Nanobody variants against an SRR1-like domain-containing protein

The target was an SRR1-like domain-containing protein from the Candida/Lodderomyces clade: MEELQLGIAKYREVIHNSNFFNEVKETVLVENGYTKIRCLALGSPSESSDARYQYAFLLELMDFLNITQISLYDPVFTKLDKQVFASYVVEESFEPKNDDKVLHYIPHAPLSVMEQILKNEKPTAFLGNDIIAHTDRLTKRKLADLYPSMAILVHYSKTDPVEDGFVKVLPKSRNNQNTQTNQNTQTNQNTQTNQNKRSSRNGRKSFKEPEIEYDLNSVYFDGVEIKRFKHNYVKGDVWGNSFSDIAFHNIHTKK

The starting binder was a 122-residue nanobody (VHH): AVQLQASGGGFVQPGGSLRLSCAASGFGSSPYIVGWFRQAPGKEREFVSAIVSISGRTYYADSVKGRFTISRDNSKNTVYLQMNSLRAEDTATYYCAAIGIPYAPASDEIYWGQGTQVTVSS

Predicted structure:
């Protein structure tokens, strides 16, 4: 207990003075008025230094946002962890009140857990694994088969959410892997072909992704914006990989 | 060598006050955290309060918030715990402890002082 208490205070001071946390503060100030933090997949601060850093980050974030209401859940919490958390709600189900503005903090969740969170808790502001980096090792089809809500979220991150029901896929030179058919990497020399792609897109009467047809009505959102942090601030600091690939996501709910 | 010397314990009636002192040496100019812990007979040692040597940030256990105040005097490398509105359940041996902050790849070693007894008669 004593090691855990002083260790948390030590890790809080390290986070508090870091360039990483300064960047986080600037990012979350874009949207103010958060009343509650929902924290999932924290891990066990008593058993893991990564989880202890992630908990220290949570405490610093609460102080910065002036939030005293927090909801915590992770099945790996030990008795010692729960003693440290004693003044907070530890709950499996998350039931926010109508006037709550919730920030989800999910420092290390597998894709299966993220899929359940998207379905069950419907986050709008989410600080956690960069959904692009986290899904990049799966083909679009495999992602859609295993994690359909996440697949749609990733799809929106690469397109402009201007149309109801179906999202227009723009053949931009950089948001491309999911926009090209069998011409995989050549779509990436897009600088000059942008006009051709627009012509092809406009010429198709029922324009759809040639490989994946997403059920856009199955999700609560129609867009997402992602804010990434400088890589050398997130990695290579004294906390190692405790926050690797973390990003801020603003998920737009359907009107 | 890091050394911590706790003092200021004593006997006091309920509602009274005491001030504990923890003199720290051996950290040089390196930042550190000083914490207070207490252990009542037959109970586990528990956290009371902590302060960061340079920034002055403070932490308190819920059981002592509003009654105890931690402070420091950097010119004397001494941390104080002002204990007000004392209750019988505050009776314990109080220990100060310290941990260094500039995280070298070294250790999370905690340095402990000798205990000082606080007795609050009911």
């Amino acid at each position: 207990m004593e090691e855990l208490q002083l260790g948390i205070a030590k890790y809080r001071e390290v986070i508090h003075n870091s360039n990483f946390f300064n960047e986080v503060k600037e990012t979350v100030l874009v949207e103010n008025g958060y009343t509650k933090i929902r924290c999932l997949a924290l891990g066990s601060p008593s058993e893991s230094s990564d989880a202890r850093y992630q908990y220290a980050f949570l405490l610093e974030l609460m102080d910065f946002l002036n939030i005293t209401q927090i909801s915590l859940y992770d099945p790996v919490f030990t008795k010692l962890d729960k003693q440290v958390f004693a003044s907070y709600v530890v709950e499996e189900s998350f039931e926010p009140k109508n006037d709550d503005k919730v920030l989800h903090y999910i420092p290390h969740a597998p894709l299966s857990v993220m899929e359940q969170i998207l379905k069950n808790e419907k986050p709008t502001a989410f600080l956690g694994n960069d959904i692009i980096a986290h899904t990049d090792r799966l083909t679009k089809r495999k992602l859609a088969d295993l994690y359909p809500s996440m697949a749609i979220l990733v799809h929106y991150s690469k397109t402009d959410p201007v149309e109801d029901g179906f999202v227009k896929v723009l053949p931009k030179s950089r948001n491309n892997q999911n926009t090209q058919t069998n011409q995989n990497t050549q779509t990436n020399q897009n600088t000059q072909t942008n006009q051709n792609k627009r012509s092809s897109r406009n010429g198709r009467k029922s324009f759809k992704e040639p490989e994946i047809e997403y059920d856009l009505n199955s999700v609560y959102f129609d867009g997402v914006e992602i804010k990434r942090f400088k890589h050398n601030y997130v990695k290579g600091d004294v906390w190692g990989n405790s926050f690797s690939d973390i990003a801020f996501h603003n998920i737009h709910t359907k009107k | 060598a890091v050394q911590l010397q706790a003092s200021g314990g004593g006997f006091v009636q309920p509602g009274g006050s005491l001030r504990l002192s923890c003199a720290a040496s051996g950290f040089g100019s390196s930042p550190y955290i000083v914490g207070w812990f207490r252990q009542a007979p037959g109970k586990e040692r528990e956290f009371v309060s902590a302060i960061v040597s340079i920034s002055g940030r403070t932490y308190y256990a819920d059981s002592v918030k509003g009654r105890f105040t931690i402070s420091r005097d950097n010119s004397k490398n001494t941390v104080y715990l002002q204990m007000n509105s004392l209750r019988a359940e505050d009776t314990a041996t109080y220990y100060c402890a310290a941990i260094g902050i500039p995280y070298a790849p070294a250790s999370d070693e905690i340095y402990w002082g000798q205990g000082t007894q606080v007795t609050v008669s009911s």

The site was mostly helical, running from target E2 to H16, with R52, E60, D63 and the loop residue V238 nearby. It offered nonpolar surface at L6 and A9 among charged residues such as E2, K10, R12 and E13. The starting nanobody met it with all three CDRs and several framework residues. Numbering is sequential along each chain and follows no antibody scheme.

All structures and outcomes here were computed, and none was checked in an experiment. Each variant was built on the best design so far, called the baseline.

1. The R57V/G100R variant was set against the starting baseline, and its predicted binding was far inferior. In CDR2, R57 had formed salt bridges with target E13 and E60 and rested against H16, while G100 in CDR3 had grazed target K10. The variant could not be placed reliably. Valine cannot keep those bridges, and an arginine beside K10 may have been repelled, but the two effects were not separated.

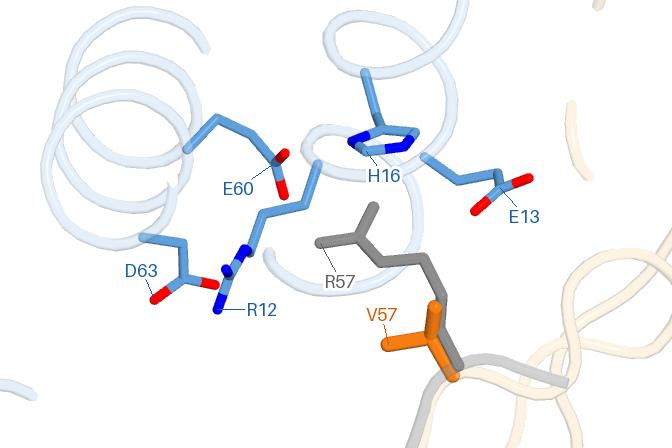
R57V beside target R12, E13, H16, E60 and D63, with the old side chain gray, the new one orange and target residues blue. Throughout, dashed lines are the polar contacts of just the one model drawn; only those that persist from model to model count as bonds in the text.

2. For the Y59D variant, the predicted affinity declined. The CDR2 tyrosine had lain against target A9 and R12, and with aspartate no dependable binding geometry emerged. A carboxylate might in principle pair with R12, but that apparently could not replace the broad surface of the ring.

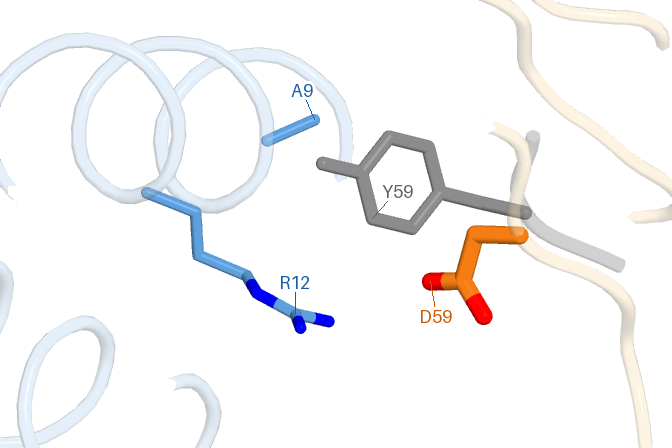
Y59D with target A9 and R12.

3. With P105S, the modelled complex stayed about as strong as before. Neither proline nor serine at this CDR3 position made lasting contact with the target, which fitted the neutral result. The starting design remained the baseline.

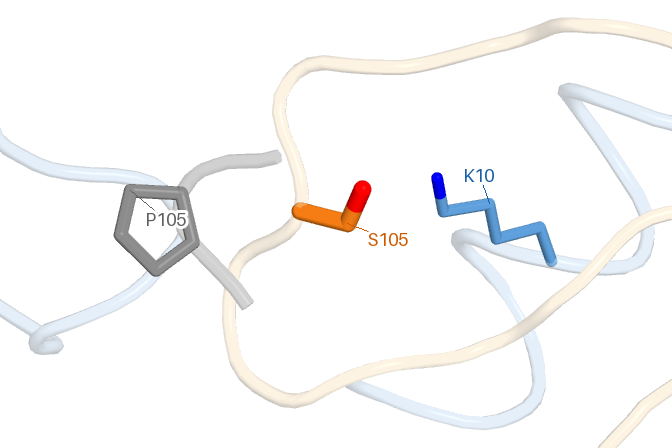
P105S with target K10.

4. Next came I54S/P105S; relative to the baseline, predicted binding improved. Neither old residue had held a steady contact, whereas S54 in CDR2 now brushed target E13 and S105 brushed target V238. Elsewhere, binder F37 gained contact with target Q5, and binder D108 gained a salt bridge with target R52. Since P105S alone had been neutral, the gain probably needed I54S, by itself or through the pairing. Both mutations were carried forward.

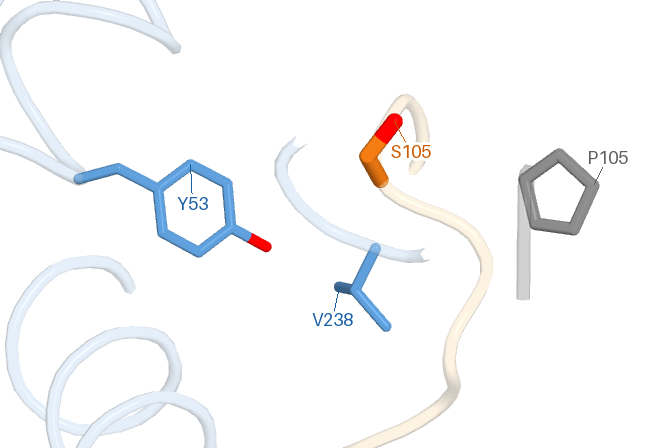
P105S with target Y53 and V238, the old binder laid onto the new pose.

5. In silico, the R57L variant's affinity fell far below the baseline's. R57 had bridged to target E13, E60 and D63 and both leaned on and hydrogen-bonded to H16, despite the like charge of target R12 nearby. The leucine variant had no reliable placement. Leucine keeps some aliphatic bulk, so the loss suggested that this acidic patch needed arginine's charged tip and reach.

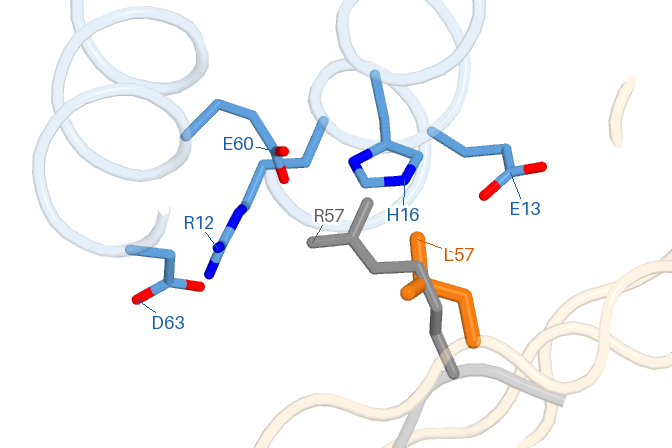
R57L with target R12, E13, H16, E60 and D63.

6. The P102Q/I110K variant was compared with the baseline, and its computed binding was inferior. In CDR3, I110 had covered target E3 and L6, but lysine kept only E3, and Q102 lost the proline's faint contact with target K10. The hydrogen bond from binder S55 to target E13 and the bridge from binder D108 to target R52 also disappeared. Losing nonpolar contact with L6 was a plausible cost, although neither mutation was tried alone.

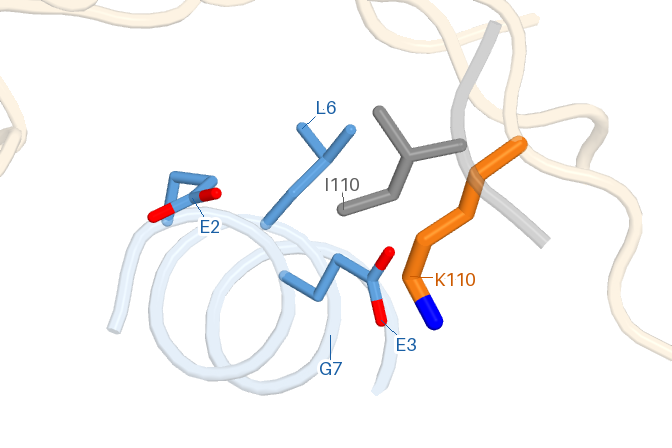
I110K with target E2, E3, L6 and G7.

7. For the A98E variant, the expected affinity dropped sharply. A98, at the base of CDR3, had only skimmed target L6, and the variant gave no trustworthy complex. That slight contact did not explain so large a loss. A longer, charged side chain may have disturbed the footing of the loop.

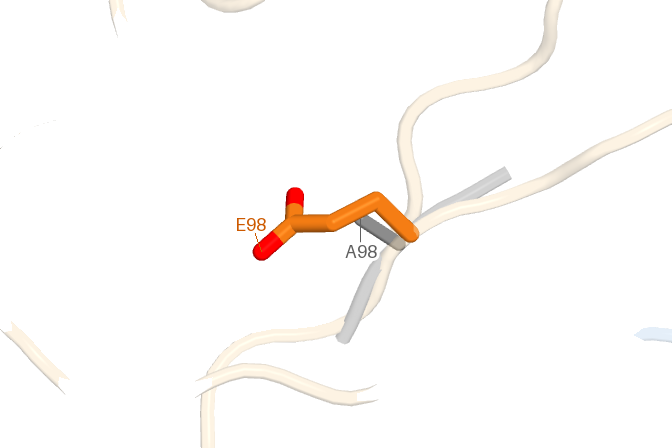
A98E, with no target residue close enough to be drawn.

8. Owing to I33M and Y59G together, the modelled complex weakened greatly. I33 in CDR1 had sat against target A9 and K10, and Y59 against target A9 and R12, so both residues covering A9 changed at once. No convincing arrangement remained. Removing the ring probably hurt, as with Y59D, but the methionine's share was unknown.

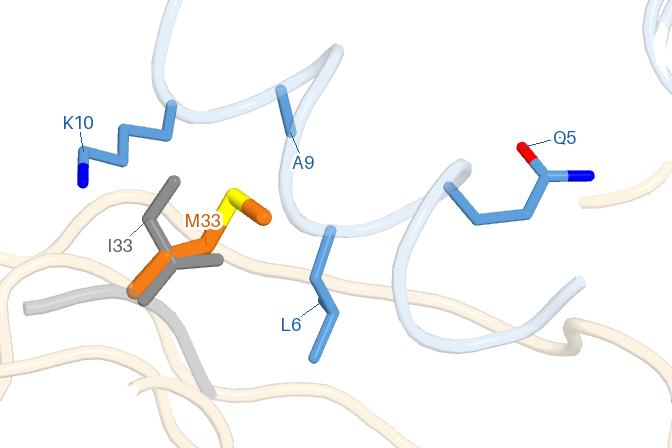
I33M with target Q5, L6, A9 and K10, the variant laid onto the earlier design's pose.

9. Next came Y103G/I110L; relative to the baseline, predicted binding improved. L110 kept the isoleucine's contacts with target E3 and L6 and also reached E2. Position 103 in CDR3 grazed target V238 with or without its ring, and binder F37 lost its contact with target Q5. Leucine's shape may have suited the helix better, or glycine may have eased the loop. Both mutations were kept.

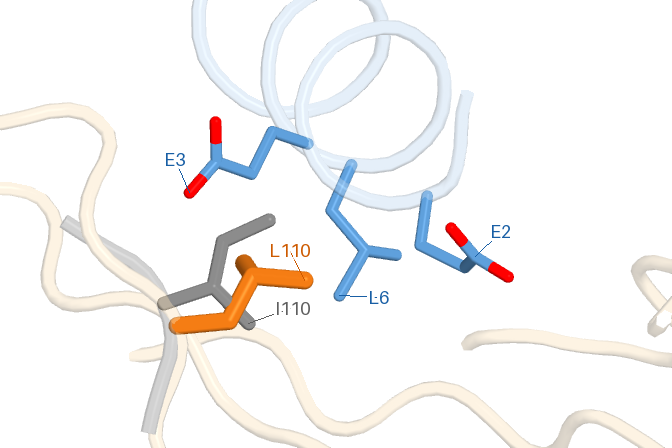
I110L with target E2, E3 and L6.

10. The G35E/S54D variant was set against the baseline, and its predicted binding was far inferior. G35 in CDR1 had been just within reach of target L6, and S54 of target E13. The variant could not be positioned with confidence. Either change could have been responsible, since one put bulk and charge beside a leucine and the other put an acid beside a glutamate.

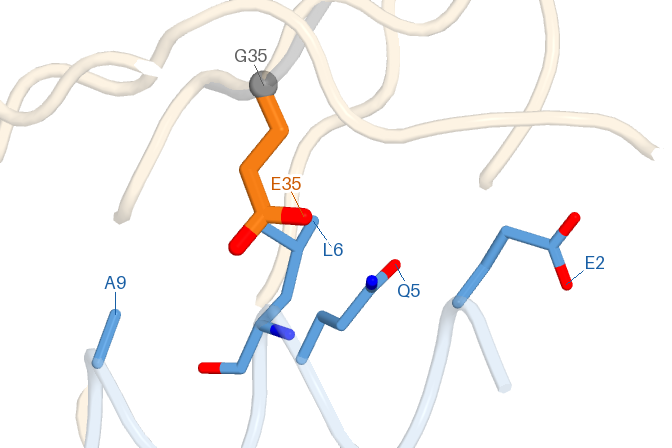
G35E with target E2, Q5, L6 and A9, the variant laid onto the earlier design's pose.

11. For the Y59T variant, the computed affinity declined. Threonine held no steady contact where tyrosine had covered target A9 and R12, and nearby binder R57 lost its bridge to target D63. As with aspartate, the side chain seemed too short to span that surface.

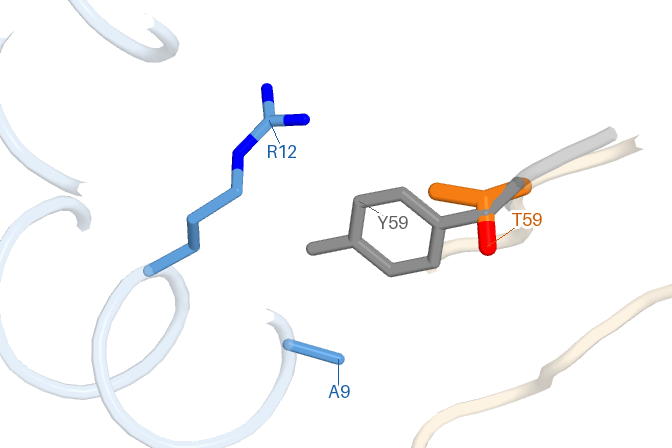
Y59T with target A9 and R12.

12. Owing to R57I, the predicted complex weakened greatly. In this baseline, R57 had formed salt bridges with target E60 and D63, and had lain against and hydrogen-bonded to H16. Isoleucine managed only a glancing contact with target E13. Like leucine, it suggested that a hydrophobic residue could not stand in for this polar network.

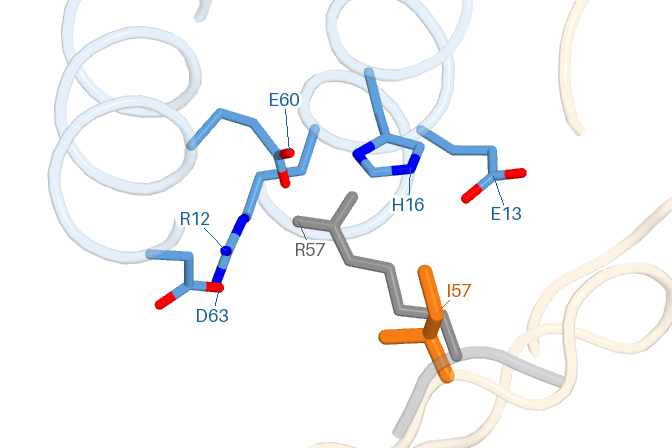
R57I with target R12, E13, H16, E60 and D63.

13. In silico, the G35I variant's affinity declined steeply relative to the baseline. Glycine's light contact with target L6 gave way to a complex with no reliable geometry. Isoleucine would ordinarily suit a leucine neighbour, so the likely problem was lack of room, either at the interface or within the nanobody.

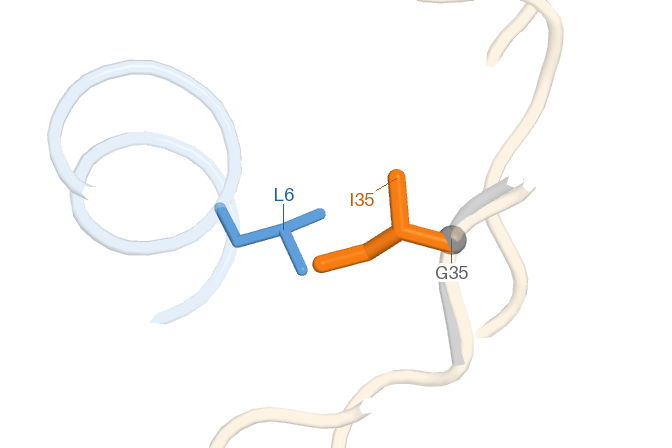
G35I with target L6, the variant laid onto the earlier design's pose.

14. Next came G35M/D108K; relative to the baseline, predicted binding deteriorated badly. D108 in CDR3 had paired with target K10 and R52, and lysine would face both with a like charge. Methionine meanwhile added bulk near target L6. No dependable placement emerged, and this variant could not apportion the loss.

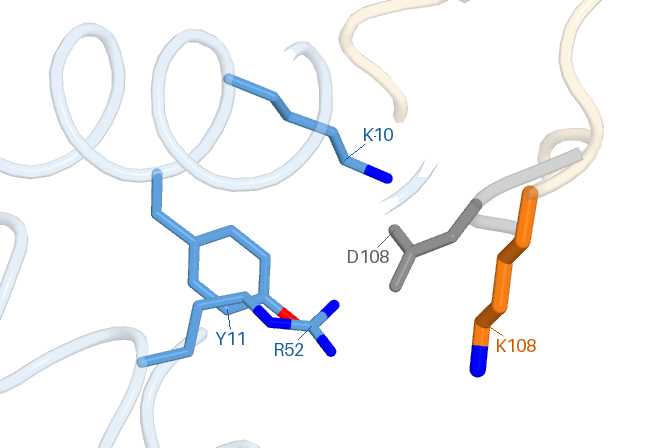
D108K with target K10, Y11 and R52, the variant laid onto the earlier design's pose.

15. The single G35M variant was compared with the baseline, and its modelled binding was far inferior. With methionine replacing the glycine near target L6, the binder again found no settled position. Even a flexible side chain apparently did not fit. G35M was thus enough for a large loss, leaving the cost of D108K unknown.

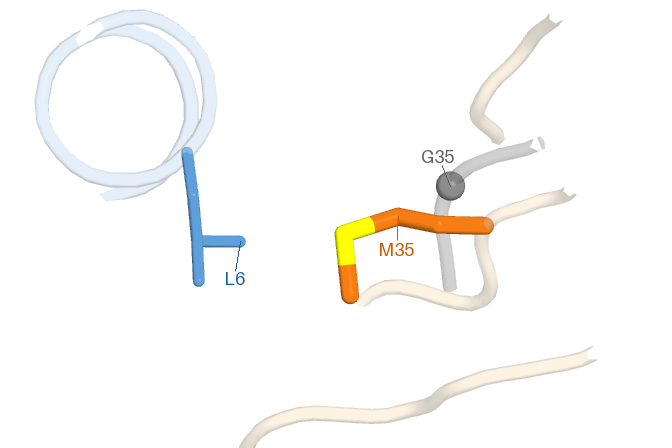
G35M with target L6.

16. For the I33V variant, the predicted affinity improved. Valine, one methyl group smaller, kept the contacts with target A9 and K10. The gains appeared in CDR3, where binder P102 settled against target K10, V14 and V238. The smaller residue may have let that loop sit closer. I33V was carried forward.

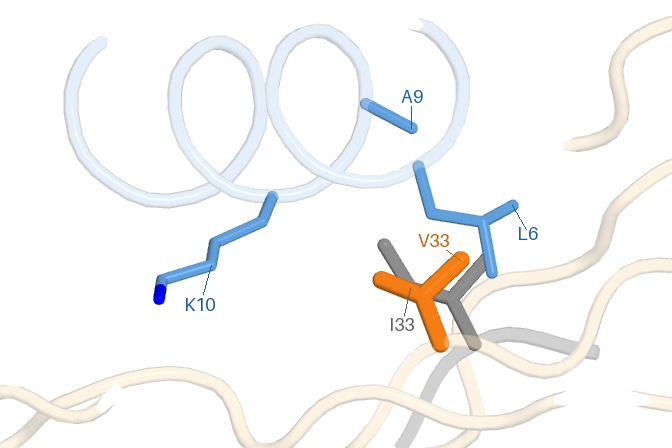
I33V with target L6, A9 and K10.

17. Owing to P102R, the modelled complex strengthened. Arginine gave up the proline's contacts with target K10 and V14 and only brushed V238, so its own contacts did not explain the gain. Around it, binder I101 came against target K10, the backbone of binder A106 hydrogen-bonded to that lysine, and binder D108 hydrogen-bonded to target Y11. Removing the proline may have let CDR3 rearrange. P102R was kept.

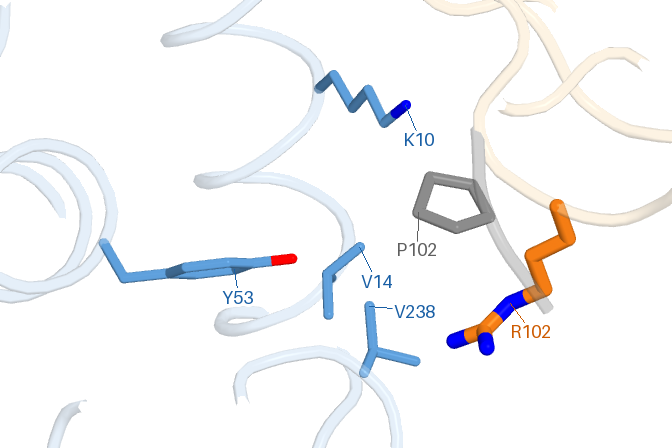
P102R with target K10, V14, Y53 and V238.

The best design overall carried I33V, I54S, P102R, Y103G, P105S and I110L: AVQLQASGGGFVQPGGSLRLSCAASGFGSSPYVVGWFRQAPGKEREFVSAIVSSSGRTYYADSVKGRFTISRDNSKNTVYLQMNSLRAEDTATYYCAAIGIRGASASDELYWGQGTQVTVSS

Its predicted binding was far better than that of the start, and its interface was modelled with confidence.

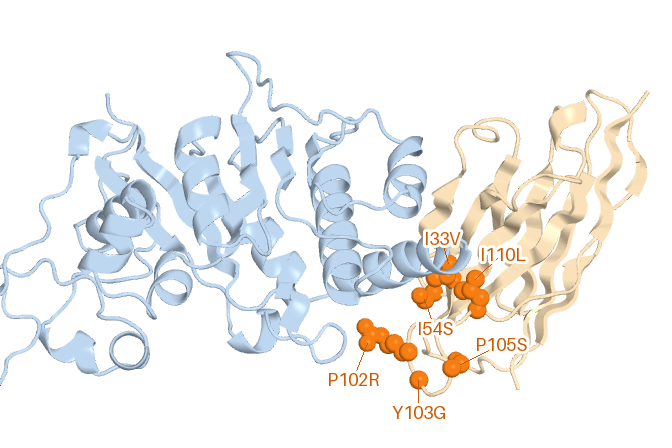
The whole final complex, with the target pale blue, the binder pale orange and the side chains that differ from the start as orange spheres.

Taken together, the predictions favored nonpolar and aromatic cover along the target's first helix. Binder F37, I99 and L110 surrounded target L6, while binder V33 and Y59 covered target A9. In the framework, R45 and W112 met target E2 and F47 met target Q5, though these were never varied. Valine did better than isoleucine at binder position 33, tyrosine beat the smaller residues tried at 59, and leucine at 110 was favored as part of a pair.

The preferred polar contacts were specific. Binder R57 reached target E13, E60 and D63, and binder S55 hydrogen-bonded to E13. CDR3 held target K10 through a salt bridge from D108 and backbone hydrogen bonds from G100, A106 and S107. Several gains came with changes at lightly contacting positions, and seemed to work through their neighbours.

For a binder to this site, the predictions favored keeping arginine at 57, tyrosine at 59, glycine at 35 and alanine at 98. They argued against hydrophobic replacements at 57, short side chains at 59, bulk at 35 and glutamate at 98. Lysine at 108 or 110 and aspartate at 54 also looked chemically unsuitable, although each appeared only alongside another mutation.